User: The target is a gamma-butyrobetaine hydroxylase-like N-terminal domain-containing protein.

Target sequence: MDAPSALRNSRSETVLRLEWADGERQALSHARLRGACPCAQCKAARLRGVIATVDPDVRLERIALQGYGVQLVFSDGHERGIYPWDYLRELGGTP

Starting antibody Fv, numbered sequentially along each chain: VH: EVQLVESGGGLVKPGGSLKLSCAASGFTISSSRMSWVRQSPEKRLEWVATILSSAGPVYYPDSVKGRFTISRDNAKNTLYLQMSSLRSDDTAIYYCTRNDKYSNYFDYWGQGTILTVSS VL: DIVVTQSPKFMSTSAGDRVSITCKARQDNPFGLNWYQQKPGQSPKLLIYRASRRFTGVPDRFTGSGSGTDFTLTISSVQSEDVADYFCQQKYEDRSTFGAGTKLELK

Here is the predicted structure of the unmutated complex.
Amino acid sequence: MDAPSALRNSRSETVLRLEWADGERQALSHARLRGACPCAQCKAARLRGVIATVDPDVRLERIALQGYGVQLVFSDGHERGIYPWDYLRELGGTP
Amino acid sequence: EVQLVESGGGLVKPGGSLKLSCAASGFTISSSRMSWVRQSPEKRLEWVATILSSAGPVYYPDSVKGRFTISRDNAKNTLYLQMSSLRSDDTAIYYCTRNDKYSNYFDYWGQGTILTVSS
Amino acid sequence: DIVVTQSPKFMSTSAGDRVSITCKARQDNPFGLNWYQQKPGQSPKLLIYRASRRFTGVPDRFTGSGSGTDFTLTISSVQSEDVADYFCQQKYEDRSTFGAGTKLELK
């Protein structure tokens, strides 16, 4: 999965905006991204059927590029999630 | 050939529980986005659950949140819907569907299984 | 909740006629609109996705159009096998909503 052509974080709107090579655009709320974290801990919780409560005021503070995706660092201190580009695009298809 | 076959429907009293199954063939459920959509006796279609392809986040409308649980067994290539605290307005045909991974349209539907919630 | 308004609820027409079914989506932030056909006794089948793209095997007489909040499914020359219920579907954030449906019959 190729990287998006644009990736813009808006702290004031609490959304991450992406544009893909085919021109498709998406906006992902910071709370939605936090609730969909793909790290091993968050995946294990989902497998056990735990419904995660996400702070609606959580903010995306830092983005670290990883070639095949991004590491997202949140205001609650959670930083373990690396989001592949394919996964980010899938999340935007289900707002 | 993609096929989705639902089973497990039946007659249940209000407050009861029931688990639906959907056997998938012709594709790998673990790499697909899957949903349940129901159709009331009045022919109204309502989306009731989605599970994402990787990492497994799940989503529900408010009408069923807290009562329905979508899950899958990748080894059996099978999707599930666990329903509890059932009400008469849950009476419907329940369809297993595959969603497009990115655009979230429902490209394949099973034949449906009937749930009737009645005293 | 997301509201998608579909009209008309019922349509009676003659074979060969051109017919149109409309859906009005929520103005703010629609992500595109899909159309489904459900023939009597069958499950729904995808016709049109992303407002205007025909799914595999869908005849050319089915056309989707529109953008923003107003979307139309047009059947350019109705055939007897097109007798069905038609539903539009919109996604908004975490939710997916169907229109109330349109029943198409031939006279």

Expert: All structures and effects on binding described here are computed predictions, not measurements.

User: What does VH D100Y + VL E93Q do?

Expert: Predicted affinity decreases sharply. VH Asp100 has no steady target contact and VL Glu93 only grazes target Thr94. The candidate cannot be placed reliably, and the contacts don't explain why.

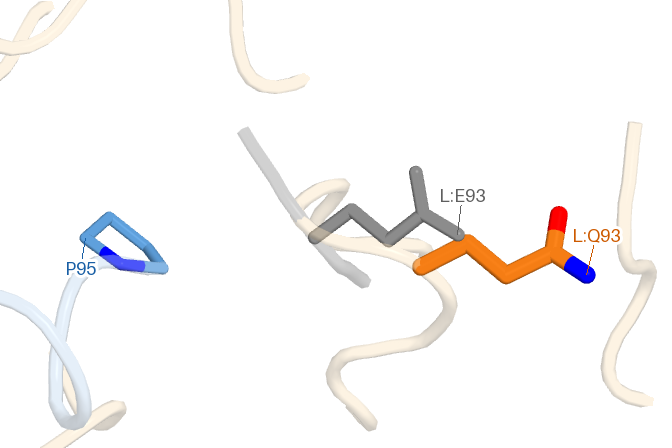
VL E93Q near target Pro95, with the old side chain gray, the new one orange and the target blue. Each close-up shows one of several predicted models, with close polar atoms joined by dashes; the text goes by what most predictions agree on, which may be fewer bonds.

User: And VH R33L + G56R + Y102D + VL F31H?

Expert: There is a large decrease in predicted affinity, with no trustworthy pose. Originally, VH Arg33 hydrogen-bonds to target Glu90's backbone, while VH Tyr102 bonds to target Asp86 and packs against that helix. Losing these probably matters more than replacing the marginal VH Gly56 and VL Phe31, though the effects aren't separated.

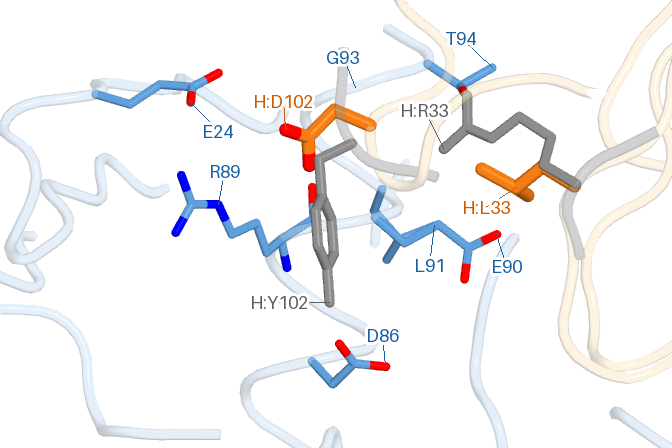
VH Y102D + R33L, overlaid on the earlier pose, near target Asp86, Arg89 and Glu90.

User: What about VH R33N alone?

Expert: Predicted affinity falls steeply, and the binding geometry becomes uncertain. Asparagine can donate hydrogen bonds, but it is neutral and probably too short to reach target Glu90's backbone from CDR-H1.

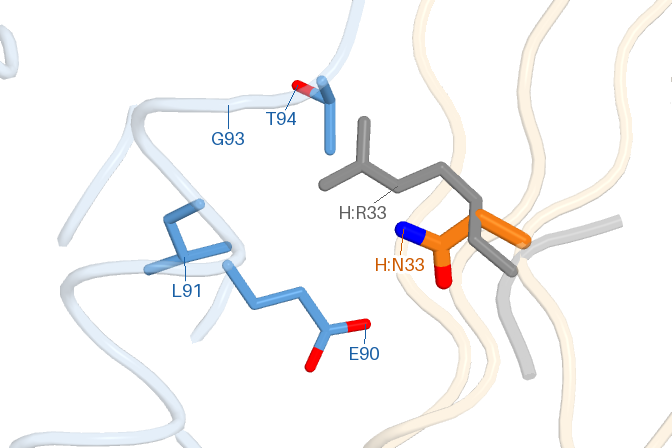
VH R33N near target Glu90, Leu91 and Gly93.

User: VH L52N + G56V?

Expert: This CDR-H2 pair greatly decreases predicted affinity and leaves no dependable pose. VH Leu52 rests against target Glu90, and VH Gly56 brushes target Arg46. Polar asparagine may pack less well, or valine may strain the loop.

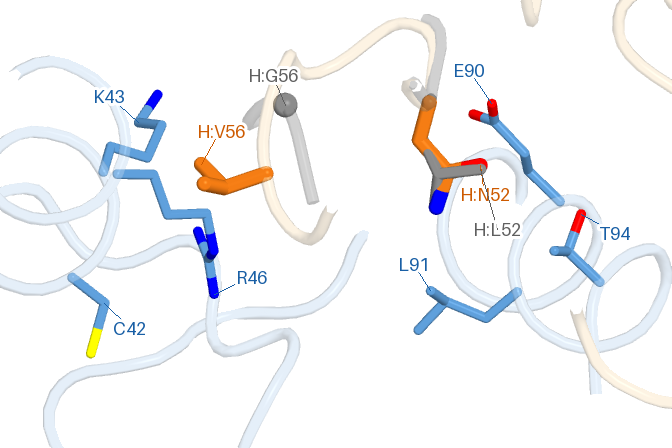
VH L52N + G56V, overlaid on the earlier pose, near target Arg46 and Glu90.

User: How does VH Y102G fare?

Expert: Predicted affinity decreases. This CDR-H3 position loses its hydrogen bond to target Asp86 and its packing against Asp86, Arg89 and Glu90, suggesting the ring and hydroxyl are useful. VL Arg50 gains a salt bridge to target Asp22 but also approaches the target's like-charged Arg89.

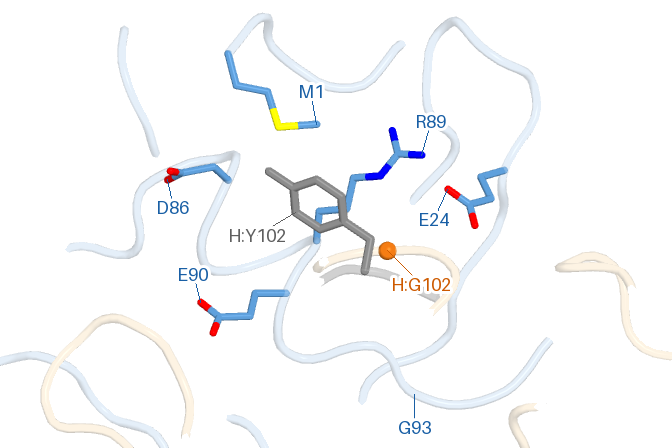
VH Y102G near target Asp86, Arg89 and Glu90.

User: VH R33L + S54T + P57R + K101I?

Expert: Predicted affinity drops heavily, and no reliable complex emerges. The candidate gives up VH Arg33, the packing of VH Pro57 against target Ala36, Arg46 and Tyr87, and the salt bridge from VH Lys101 to target Asp86. Any of these could contribute.

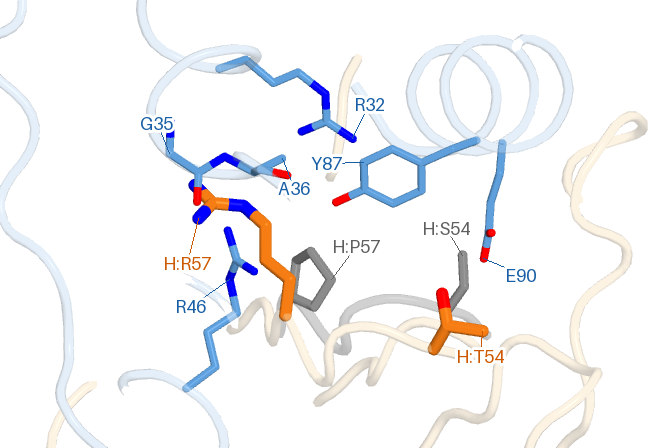
VH P57R + S54T, overlaid on the earlier pose, near target Ala36, Arg46 and Tyr87.

User: And VH K101G by itself?

Expert: The decrease in predicted affinity is large, with the pose unresolved. Glycine can neither pair with target Asp86 nor lie against target Glu90 as lysine does, which likely explains the loss.

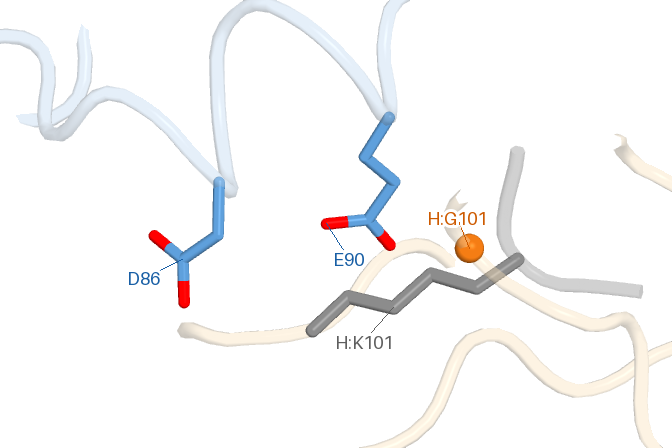
VH K101G near target Asp86 and Glu90.

User: VH S54H + VL D94M?

Expert: Predicted affinity goes down. VL Met94 trades aspartate's salt bridge with target Arg32 for packing against target Leu91, while VH His54 only skims target Lys43. The binder shifts, and VH Pro57 leaves target Arg46. The missing charge pair is one plausible cause.

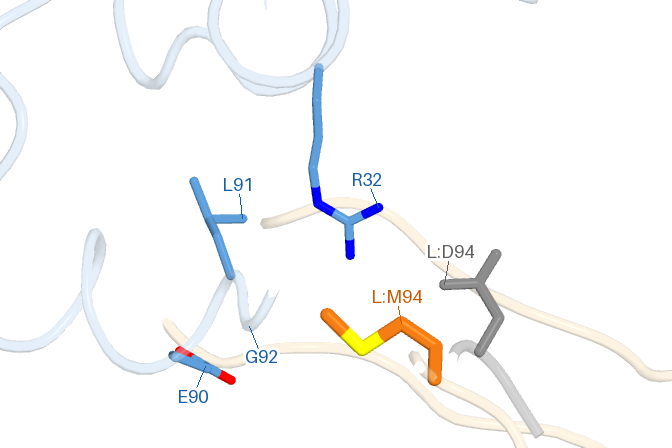
VL D94M near target Arg32 and Leu91, with the old binder overlaid on the new pose.

User: What about VH K101D + VL F31I + E93L + D94L?

Expert: Predicted affinity decreases greatly, without a credible pose. The binder loses its salt-bridge partners for target Asp86 and Arg32, and VH Asp101 might repel the acidic patch that lysine suited.

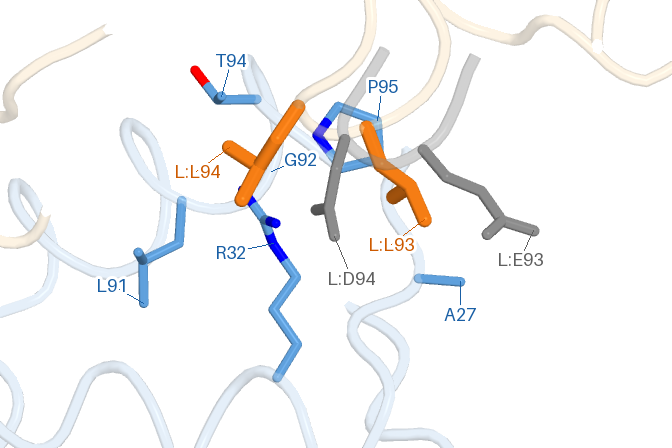
VL E93L + D94L, overlaid on the earlier pose, near target Arg32 and Thr94.

User: VH S103G + N104T?

Expert: Predicted affinity is far lower. Neither original CDR-H3 residue contacts the target steadily and the candidate's placement is uncertain, so contacts offer no explanation.

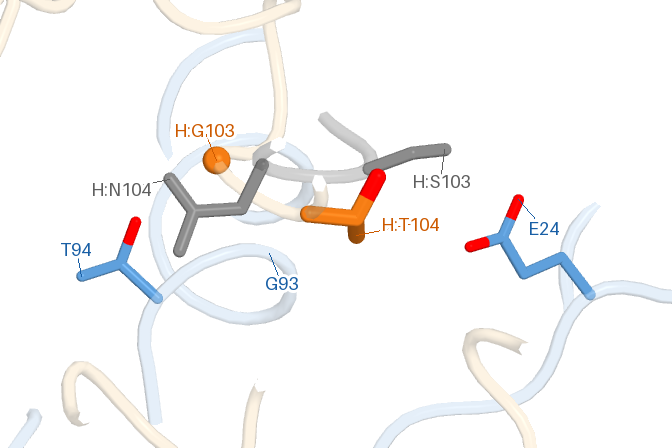
VH S103G + N104T, overlaid on the earlier pose, near target Glu24, Gly93 and Thr94.

User: VH A55M + G56E?

Expert: These decrease predicted affinity. VH Met55 nestles against target Pro38, Pro84 and Tyr87, and VH Ser54 gains hydrogen bonds, but VH Glu56 finds no steady partner. VH Ser53 loses a hydrogen bond to target Glu90, and VH Pro57 leaves target Ala36 and Arg46. The losses seem to outweigh the gains.

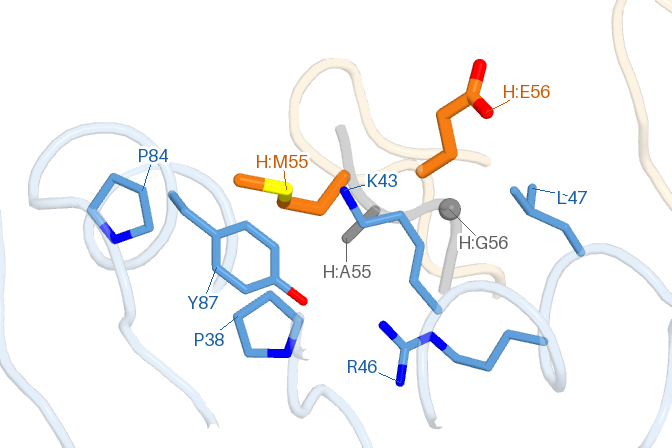
VH A55M + G56E near target Pro38, Arg46, Pro84 and Tyr87.

User: How about VH K101H?

Expert: Predicted affinity decreases steeply, with no convincing pose. Histidine is shorter than lysine and mostly uncharged, so, like glycine, it probably cannot sustain the salt bridge to target Asp86.

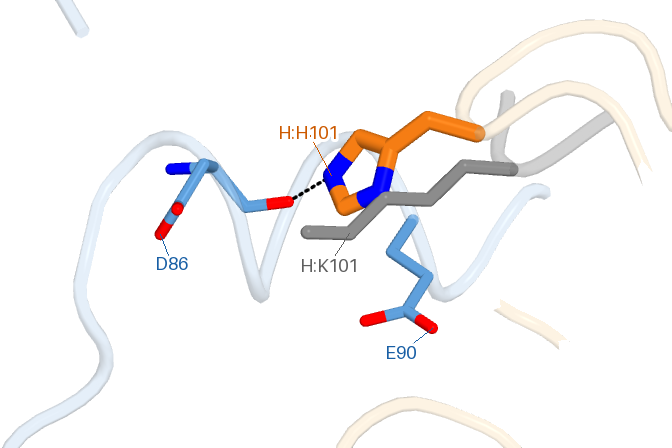
VH K101H near target Asp86 and Glu90.

User: VH S103Y + N104G?

Expert: Predicted affinity increases, and this candidate replaces the starting sequence as the working design. VH Tyr103 hydrogen-bonds to target Glu24 and Arg89, where serine had no steady contact. Its longer reach may be the reason, although VH Gly104, itself without a partner, could help the loop adjust.

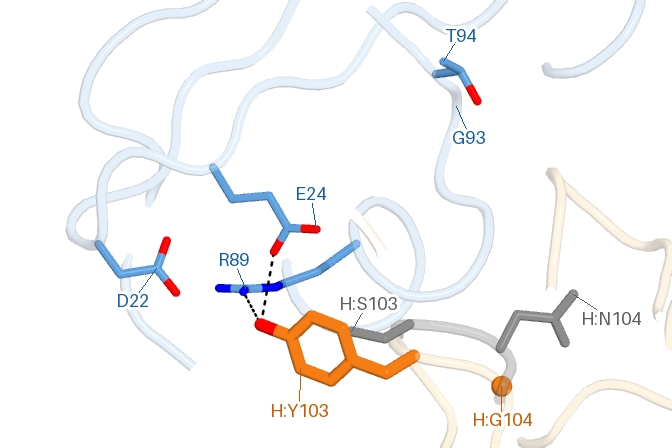
VH S103Y + N104G near target Glu24, Arg89 and Gly93.

User: What does VH S53I + Y59D do to that design?

Expert: It sharply decreases predicted affinity, so neither change is kept. VH Ile53 retains the backbone hydrogen bond to target Glu90 but lacks serine's hydroxyl for the second. VH Asp59 forms a salt bridge with target Arg32, while VL Asp94 loses its own. The pose moves and VH Tyr102 slips off target Glu90, so the new pairing apparently fails to compensate.

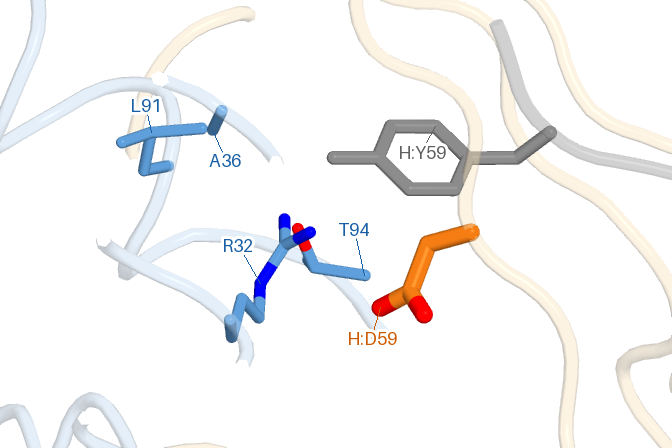
VH Y59D near target Arg32 and Thr94.

User: VL K91N?

Expert: Predicted affinity rises, and the change joins the working design. Lysine at this CDR-L3 position has no steady contact, whereas asparagine hydrogen-bonds to target Thr94's backbone and packs against Thr94 and Pro95. VH Arg33 and framework Trp47 also engage target Pro95, although VL Tyr92 leaves target Thr94. A shorter, neutral side chain may let the target's tail settle between the chains.

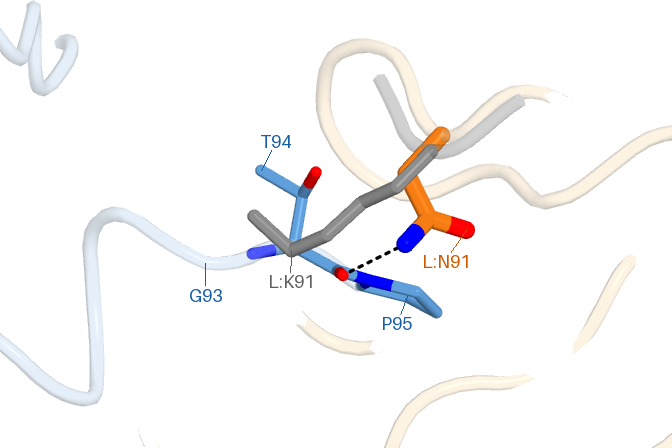
VL K91N near target Gly93, Thr94 and Pro95, with the old binder overlaid on the new pose.

User: And VH A55Q + D100A + VL E93Q + S96T?

Expert: Together they increase predicted affinity, and all are carried forward. Where glutamate made only glancing contact, VL Gln93 hydrogen-bonds to target Ala27, Ser29 and Arg32. VH Gln55 bonds to target Lys43 and packs against Tyr87, giving up alanine's backbone bond to target Arg46. VL Thr96 still rests on target Pro95, and VH Ala100 has no steady contact. VH Gly104 gains a backbone bond with target Gly93, while VL Asn91 keeps only its packing against target Thr94.

No single change can take the credit. VL E93Q also accompanied the steep decrease with VH D100Y, which suggests that the tyrosine or the surrounding sequence was responsible there.

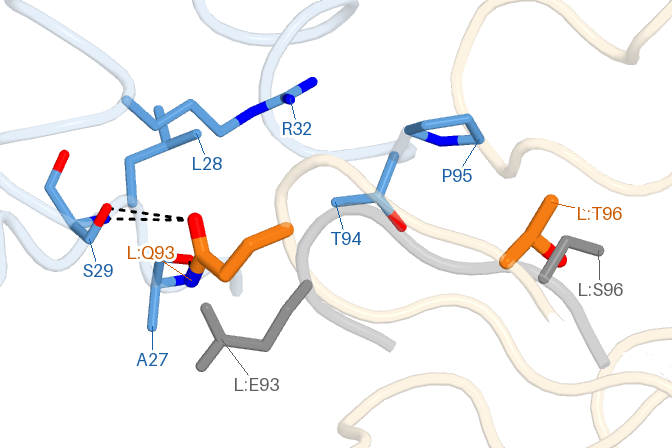
VL E93Q + S96T near target Ala27, Ser29, Arg32 and Pro95.

User: Which design is best overall?

Expert: The current working design, whose predicted affinity is far above the start's. It carries VH A55Q + D100A + S103Y + N104G and VL K91N + E93Q + S96T.

Its sequence: VH: EVQLVESGGGLVKPGGSLKLSCAASGFTISSSRMSWVRQSPEKRLEWVATILSSQGPVYYPDSVKGRFTISRDNAKNTLYLQMSSLRSDDTAIYYCTRNAKYYGYFDYWGQGTILTVSS VL: DIVVTQSPKFMSTSAGDRVSITCKARQDNPFGLNWYQQKPGQSPKLLIYRASRRFTGVPDRFTGSGSGTDFTLTISSVQSEDVADYFCQQNYQDRTTFGAGTKLELK

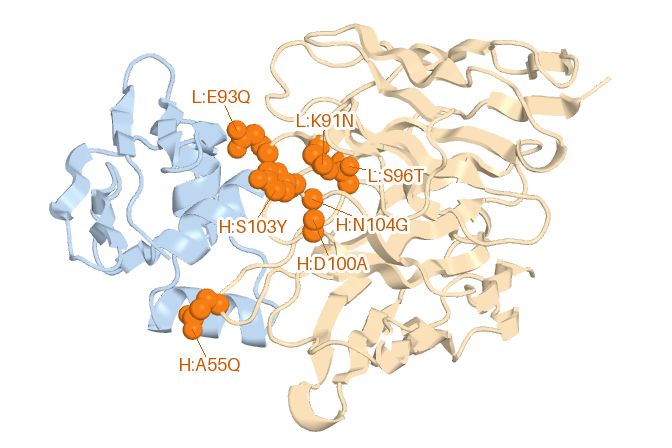
The whole final complex, with the target pale blue, the binder pale orange and side chains that differ from the start as orange spheres.

User: What does this target want from a binder?

Expert: The predictions favor a firm hold on the target helix bearing Asp86 and Glu90. Single changes support long, positive side chains at VH 33 and 101 and tyrosine at VH 102, plus a compact, neutral polar residue at VL 91 beside the target's tail.

Combined changes suggest, less certainly, keeping VH Leu52 and Pro57 for packing, VH Ser53's hydroxyl for target Glu90, and VL Asp94's charge for target Arg32. They also favor VH Tyr103 next to a flexible Gly104, and hydrogen-bonding glutamines at VH 55 and VL 93.

The predictions argue against shortening or neutralizing the positive anchors, stripping away VH Tyr102's ring, or gaining new contacts at the expense of established ones around target Glu90 and Arg32.